# Side-chain requirements of a minibinder against the phosphatase yvh1

A tryptophan on a surface loop was the most distinctive residue of the site, which also included a pair of glutamates and a stretch rich in valine and proline. The target was tyrosine-protein phosphatase yvh1 isoform X1 from *Copidosoma floridanum*, possibly represented by a single domain.

Target sequence: MHGYVYIHITQIKCKRCRSLLFTEEASPPLDSHGQLIKAGERSTKCNSDVPEECLFLAEENMPDWVQEVVDRENWIKGKLYCPLCHARIGSFDFVSTKKCNCGEYVPPPIRITYSKVDSPHR

Starting minibinder, 67 residues: MTEQEAKNILYKFLFRAGYKPLKKIDLENPEEVLEDFEILLEKFKDDEEFEDLKEAYEYFLEKFENQ

Structure prediction before any mutation:
């Protein structure tokens, strides 16, 4: 602490057990079009004023515990659970070609459900 | 077509072909990516989704030519 510059790290935690799931610096949150979500902001669903129910992560930046599940499921699709308490956190799908409502984007493959985490993006 | 859609198509067809994608598609290895597509295009030549597969291949071909 003394004499150090402390870099503020924005943490996303499991709502049930409060274990650290990832940081925004290591795994930047994306909207459904793959664009960065600024700290403290929450995106809306495509072509809508309705708040998005999920944040998304890119495969390049997925947390290690997510990578382990994705590898086990052969990079297809599956469910994500908190590595400590096993609460449902989200899902992944690497094979979907379903586009958003605007018809232009396939969302990023990893979904983290806002209601299952403590996040500044709420 | 976006890059995410093109990647998802590659994962899908590798799975349909009986490959197990045990790791991330390595976009730093263009030869491997393009070789996979070329094998899949021949295998799925008569598939009803062939044009989607071909479009994904063309996306990456253009991407790698612009490096």
């Amino acid at each position: 602490m003394h004499g150090y510059v402390y870099i503020h790290i924005t943490q996303i935690k499991c709502k049930r057990c409060r274990s650290l799931l990832f940081t925004e610096e290591a795994s930047p949150p994306l909207d459904s079009h793959g664009q960065l979500i600024k700290a403290g902001e929450r995106s809306t669903k495509c072509n809508s004023d309705v708040p998005e129910e999920c944040l998304f992560l890119a495969e390049e930046n997925m947390p290690d515990w997510v990578q382990e599940v994705v590898d086990r499921e052969n990079w297809i699709k599956g469910k994500l659970y908190c590595p400590l308490c096993h609460a449902r956190i989200g899902s992944f799908d690497f094979v979907s070609t379903k586009k958003c409502n605007c018809g232009e984007y396939v969302p990023p493959p990893i979904r983290i459900t806002y209601s299952k985490v403590d996040s500044p993006h709420r | 077509m976006t890059e995410q859609e093109a990647k998802n198509i590659l994962y899908k067809f590798l799975f349909r072909a009986g490959y197990k994608p045990l790791k991330k598609i390595d976009l730093e290895n263009p030869e491997e990516v393009l070789e996979d597509f070329e094998i899949l295009l021949e295998k799925f030549k008569d598939d009803e989704e062939f044009e989607d597969l071909k479009e994904a291949y063309e996306y990456f071909l253009e991407k790698f030519e612009n490096q």

All structures and binding changes described here were computed rather than measured, each outcome reflecting how a structure prediction model rated the mutant's interface.

The starting binder met the target mainly through its first helix, while the following loop lay against the target's tryptophan, Trp75. Each mutant carried one replacement in the parent sequence, meaning the best design up to that point, and was compared with it.

## 1. Arginine in place of Lys24

Lys24, in the binder's loop, rested against the target's Glu59 and Trp75. Arginine in its place was predicted to boost binding and was carried forward. It kept both contacts and reached the target's Glu60, while the backbone of binder Leu22 gained a hydrogen bond to Trp75 and binder Glu5 met target Thr97. A broad, positively charged guanidinium group probably suited this meeting of acidic and aromatic side chains.

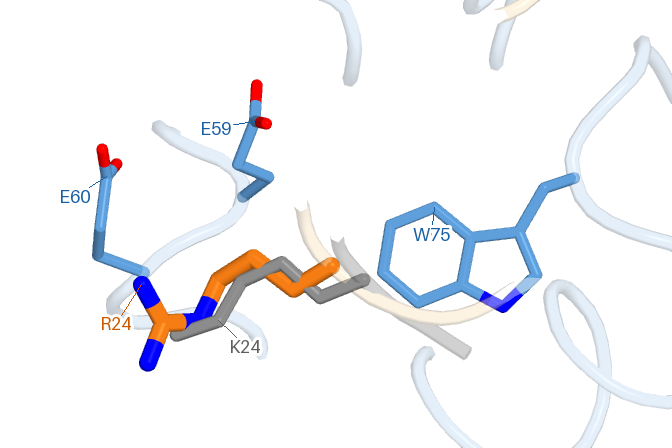
Arginine (orange) in place of Lys24 (gray), with the target's Glu59, Glu60 and Trp75 in blue. In every panel, a dashed line is a polar contact in that particular model; only those that persist from model to model count as bonds in the text.

## 2. Alanine in place of Phe15

On the binder's first helix, Phe15 touched the target's Asn74 and Ile76. Trimming it to alanine gave a predicted boost in binding, and this mutant became the parent sequence. Ala15 touched only Ile76, binder Leu22 took up contact with Asn74, and binder Glu5 left target Thr97. Removing the ring may have let the binder's loop settle closer to the target.

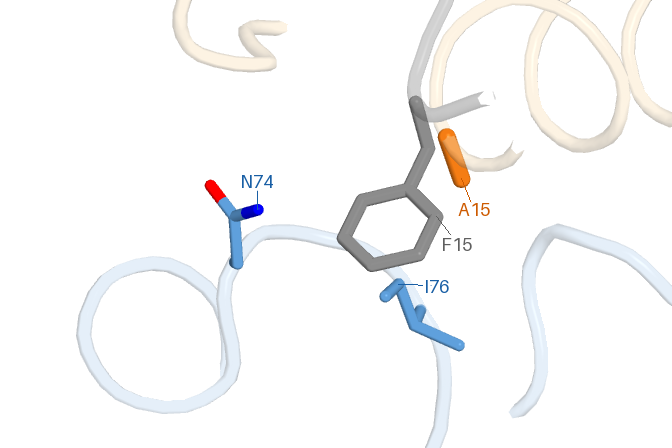
Alanine in place of Phe15, beside the target's Asn74 and Ile76.

## 3. Valine in place of Gln4

Gln4, near the start of the same helix, lay against the target's Val106. Valine was predicted to diminish binding sharply and was discarded. It still touched Val106, and binder Arg24 gained a hydrogen bond to the backbone of target Glu59, but the binder's Tyr11 and Leu22 lost their packing against Glu59 and Asn74, respectively. A short, β-branched residue, poorly suited to helices, may have shifted the binder's seating.

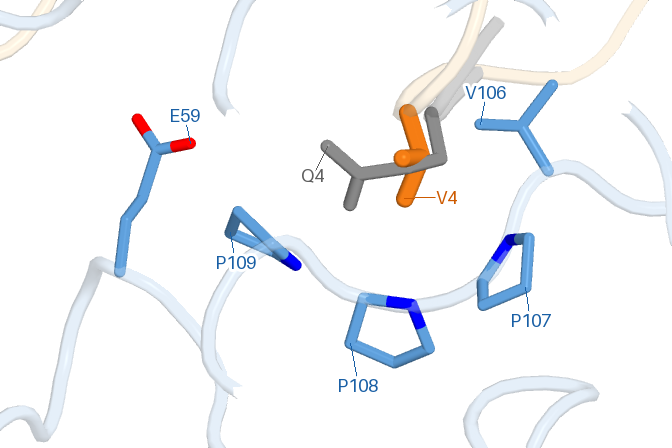
Valine in place of Gln4, with the target's Glu59 and Val106 to Pro109.

## 4. Isoleucine in place of Lys23

The binder's loop residue Lys23 only grazed the target's Trp75. With isoleucine there, predicted binding was greatly diminished, so lysine stayed. The new side chain made equally slight contact, leaving the loss unexplained by the interface.

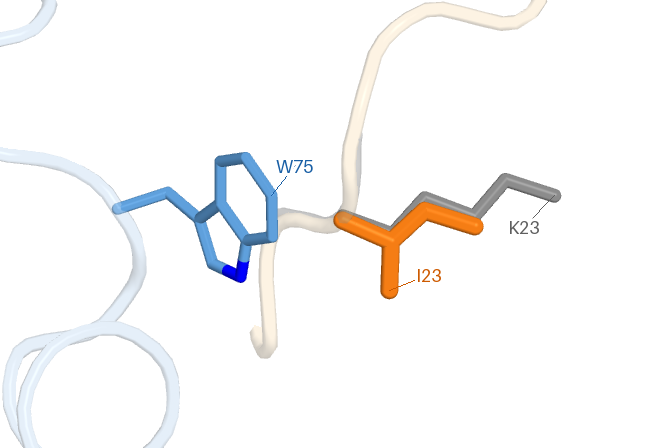
Isoleucine in place of Lys23, near the target's Trp75.

## 5. Leucine in place of Tyr11

From the middle of the binder's first helix, Tyr11 hydrogen-bonded to the target's Glu59 and nestled against that residue, Trp75 and Phe94. The leucine replacement was predicted to diminish binding severely and was dropped. The mutant could not be placed reliably on the target. Leucine has neither the aromatic ring nor the hydroxyl, and either loss could have been responsible.

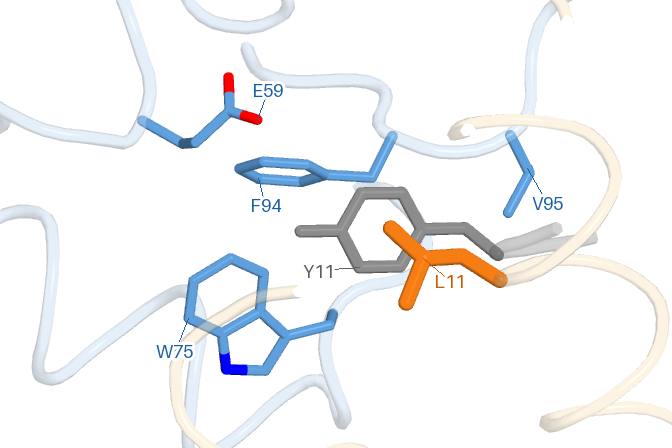
Leucine in place of Tyr11, with the target's Glu59, Trp75, Phe94 and Val95.

## 6. Histidine in place of Lys7

One helical turn earlier, binder Lys7 formed salt bridges with the target's Glu59 and Glu60. Histidine strongly diminished predicted binding, and the parent sequence stood. No trustworthy arrangement of the complex emerged. Being shorter and mostly uncharged at neutral pH, histidine was presumably unable to bridge the acidic pair.

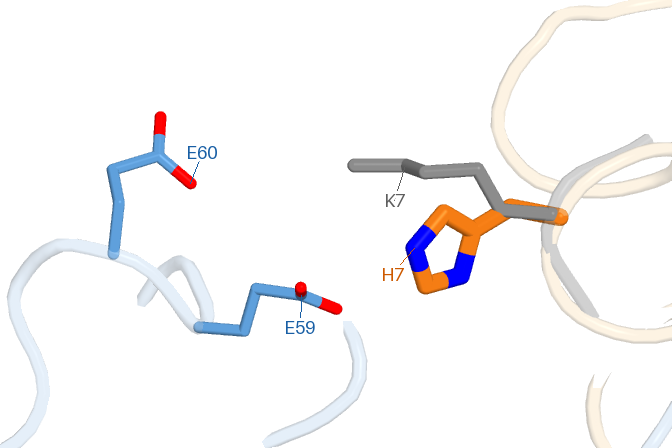
Histidine in place of Lys7, with the target's Glu59 and Glu60.

## 7. Proline in place of Ile9

Ile9, also in the binder's first helix, touched the target's Thr97. Proline was predicted to diminish binding by a wide margin and was not kept. The Thr97 contact survived, but binder Gln4 moved from target Val106 to Pro109. Binder Glu5 lost its salt bridge with target Lys99 while gaining a hydrogen bond to the Val106 backbone, and binder Glu3 approached the like-charged target Glu60. Proline, which lacks a backbone amide hydrogen, probably distorted the start of the helix.

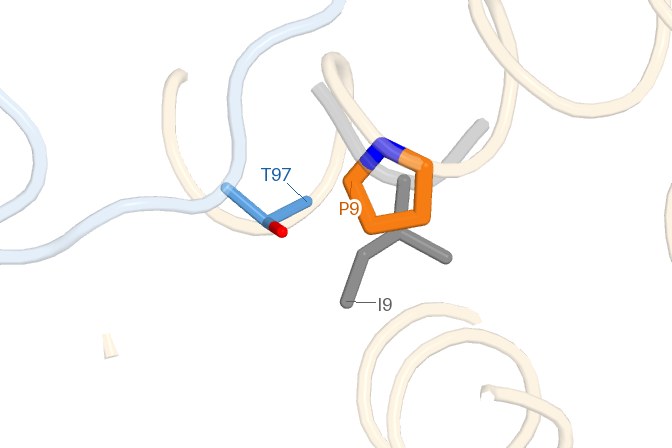
Proline in place of Ile9, beside the target's Thr97.

## 8. Lysine in place of Arg24

In the parent sequence, now carrying Ala15, Arg24 contacted the target's Glu59 and Trp75. A return to lysine was predicted to diminish binding, so arginine remained. Lysine touched Trp75 and exchanged Glu59 for Glu60. As with the first mutant, the result suggested that arginine offered something beyond its positive charge.

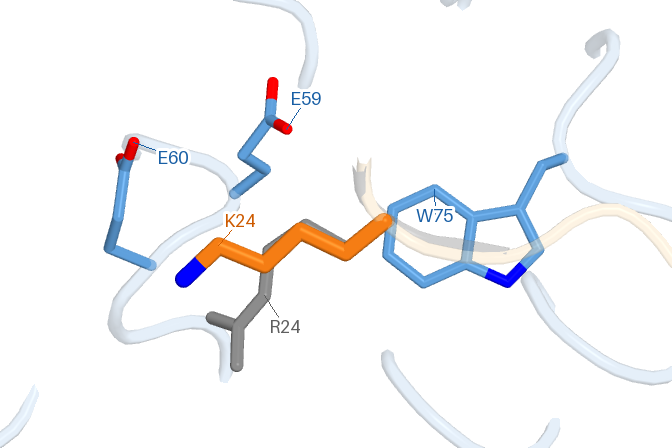
Lysine in place of Arg24, with the target's Glu59, Glu60 and Trp75.

## 9. Proline in place of Lys23

This mutant put proline at binder position 23, where lysine had brushed the target's Trp75. Binding was predicted to be much diminished, and the replacement was set aside. Proline made no lasting contact with the target, and the neighbouring Arg24 lost target Glu59. Since isoleucine and proline both restrict the backbone, the loop may have needed lysine's flexibility, although its charge could also have mattered.

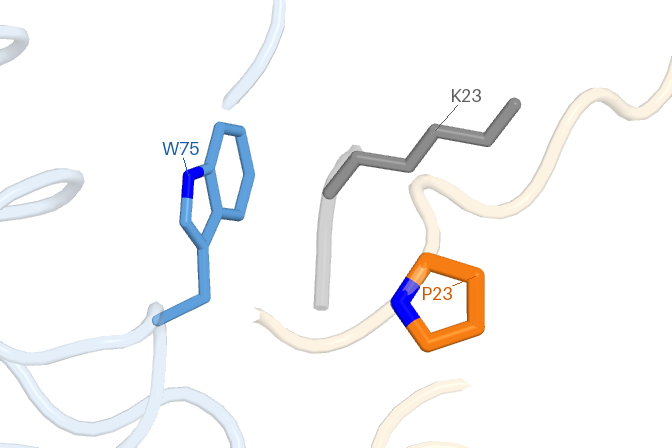
Proline in place of Lys23, near the target's Trp75.

## 10. Tyrosine in place of Ile9

Tyrosine brought a larger side chain to the position where binder Ile9 met the target's Thr97. Predicted binding was essentially unchanged, and the parent sequence kept isoleucine. Tyr9 still touched Thr97, though the binder's Asn8 and Leu22 lost contact with the target's Val95 and Asn74, respectively. The position apparently tolerated bulk as long as the residue was compatible with a helix.

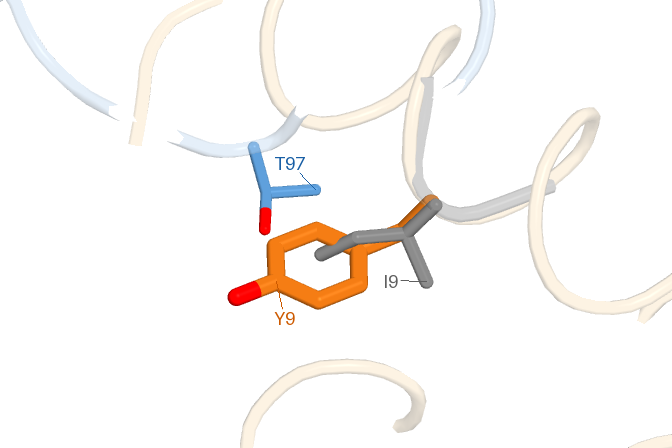
Tyrosine in place of Ile9, beside the target's Thr97.

## 11. Leucine in place of Gln4

Binder Gln4, in contact with the target's Val106, was exchanged for leucine. This was predicted to diminish binding heavily, and glutamine was retained. Leucine lay against target Pro108 instead, and binder Tyr11 lost its packing against target Glu59. Because leucine favors helices, the loss with valine was unlikely to reflect helix stability alone; the missing amide offered a common explanation.

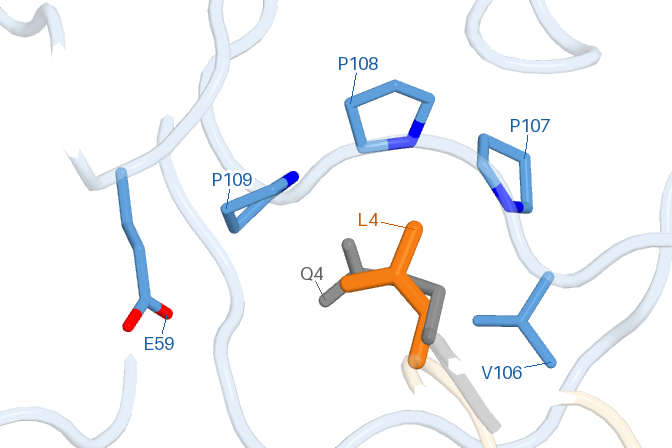
Leucine in place of Gln4, with the target's Glu59 and Val106 to Pro109.

## 12. Lysine in place of Gln4

Lysine introduced a long, positively charged side chain where binder Gln4 adjoined the target's Val106. It greatly diminished predicted binding and was rejected. The binder's position on the target was too uncertain for contacts to be assigned. Length and polarity alone were apparently no substitute for glutamine.

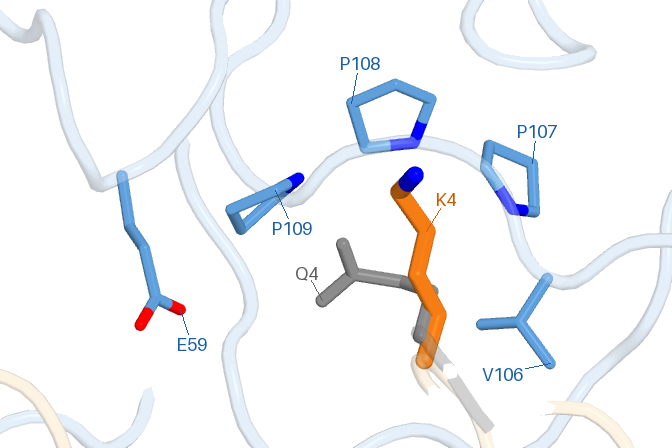
Lysine in place of Gln4, with the target's Glu59 and Val106 to Pro109.

## 13. Aspartate in place of Gln4

A short, negatively charged aspartate replaced binder Gln4 beside the target's Val106. The prediction was again for severely diminished binding, leaving the parent sequence unaltered. No dependable bound structure was obtained. With both charges disfavored, a neutral residue seemed better suited to this largely nonpolar stretch of the target.

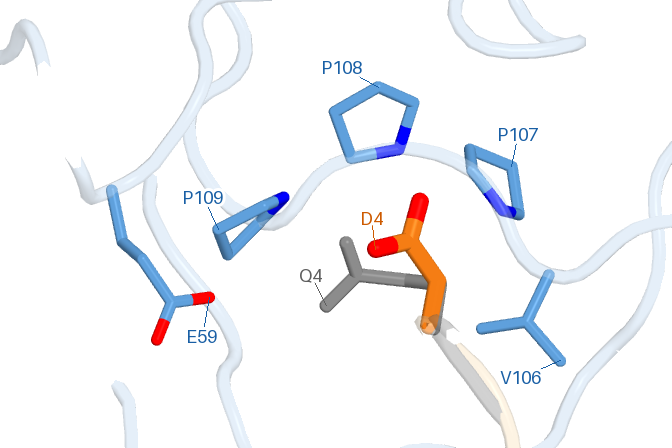
Aspartate in place of Gln4, laid onto the parent sequence's pose, with the target's Glu59 and Val106 to Pro109.

## 14. Methionine in place of Gln4

Methionine, neutral and unbranched, took the place of binder Gln4 against the target's Val106. It too was predicted to diminish binding sharply and was not adopted. The new side chain touched Val106, Pro108 and Pro109, so lost contact could not account for the result. Glutamine's neutral amide was the likeliest requirement, although no hydrogen bond from it to the target was seen.

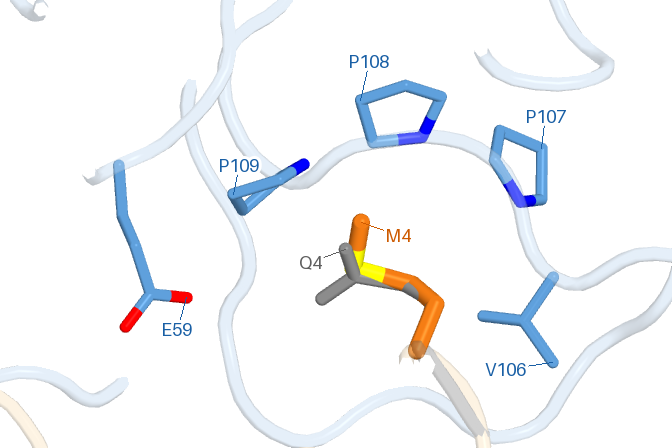
Methionine in place of Gln4, with the target's Glu59 and Val106 to Pro109.

## 15. Methionine in place of Leu22

Leu22, in the binder's loop, lay against the target's Asn74 and Trp75. Methionine was predicted to boost binding and entered the parent sequence. It kept the same partners, and binder Glu5 regained target Thr97. Its flexible, sulfur-containing side chain may have fitted the indole ring more closely than branched leucine did.

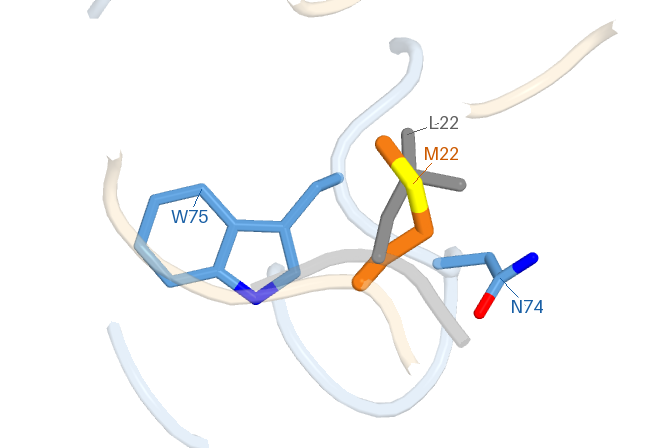
Methionine in place of Leu22, beside the target's Asn74 and Trp75.

## 16. Histidine in place of Arg24

In the new parent sequence, Arg24 touched the target's Glu59, Glu60 and Trp75. Histidine diminished predicted binding, so arginine was kept. Histidine reached the same residues, but binder Met22 lost the target's Asn74 and Trp75, while binder Pro21 moved onto Trp75. The shorter, largely neutral side chain probably attracted the glutamates less and shifted the loop.

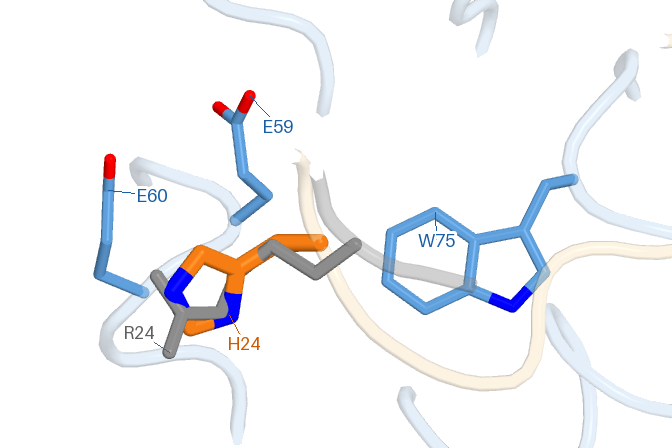
Histidine in place of Arg24, with the target's Glu59, Glu60 and Trp75.

## The final design and the preferences of the site

The best design was mutant 15, which combined Ala15, Met22 and Arg24. It was predicted to bind far better than the starting design, and its interface was modelled with confidence.

Final sequence: MTEQEAKNILYKFLARAGYKPMKRIDLENPEEVLEDFEILLEKFKDDEEFEDLKEAYEYFLEKFENQ

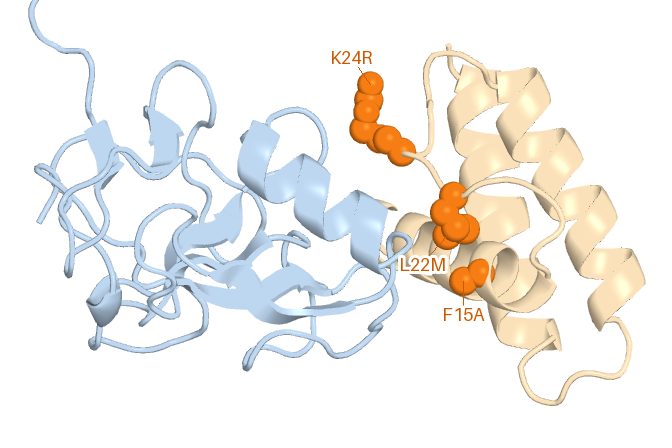
The final complex, with the target in pale blue, the binder in pale orange and the side chains that differ from the start as orange spheres.

The predictions favored a binder helix with glutamine at position 4 against the target's Val106 and Pro108, lysine at 7 between Glu59 and Glu60, and tyrosine at 11 against Glu59, Trp75 and Phe94. Binder Glu5 added a salt bridge to target Lys99, and binder Asn8 a hydrogen bond to the backbone of target Ser96, though neither was varied. Around the target's Trp75, the favored binder residues were a small alanine at 15, a flexible methionine at 22 and arginine, rather than lysine or histidine, at 24.

The predictions disfavored nonpolar or charged substitutes for Gln4, histidine at 7 and leucine at 11. Position 9 accepted isoleucine or tyrosine but not proline, and Lys23 was preferred to isoleucine or proline even though it scarcely reached the target.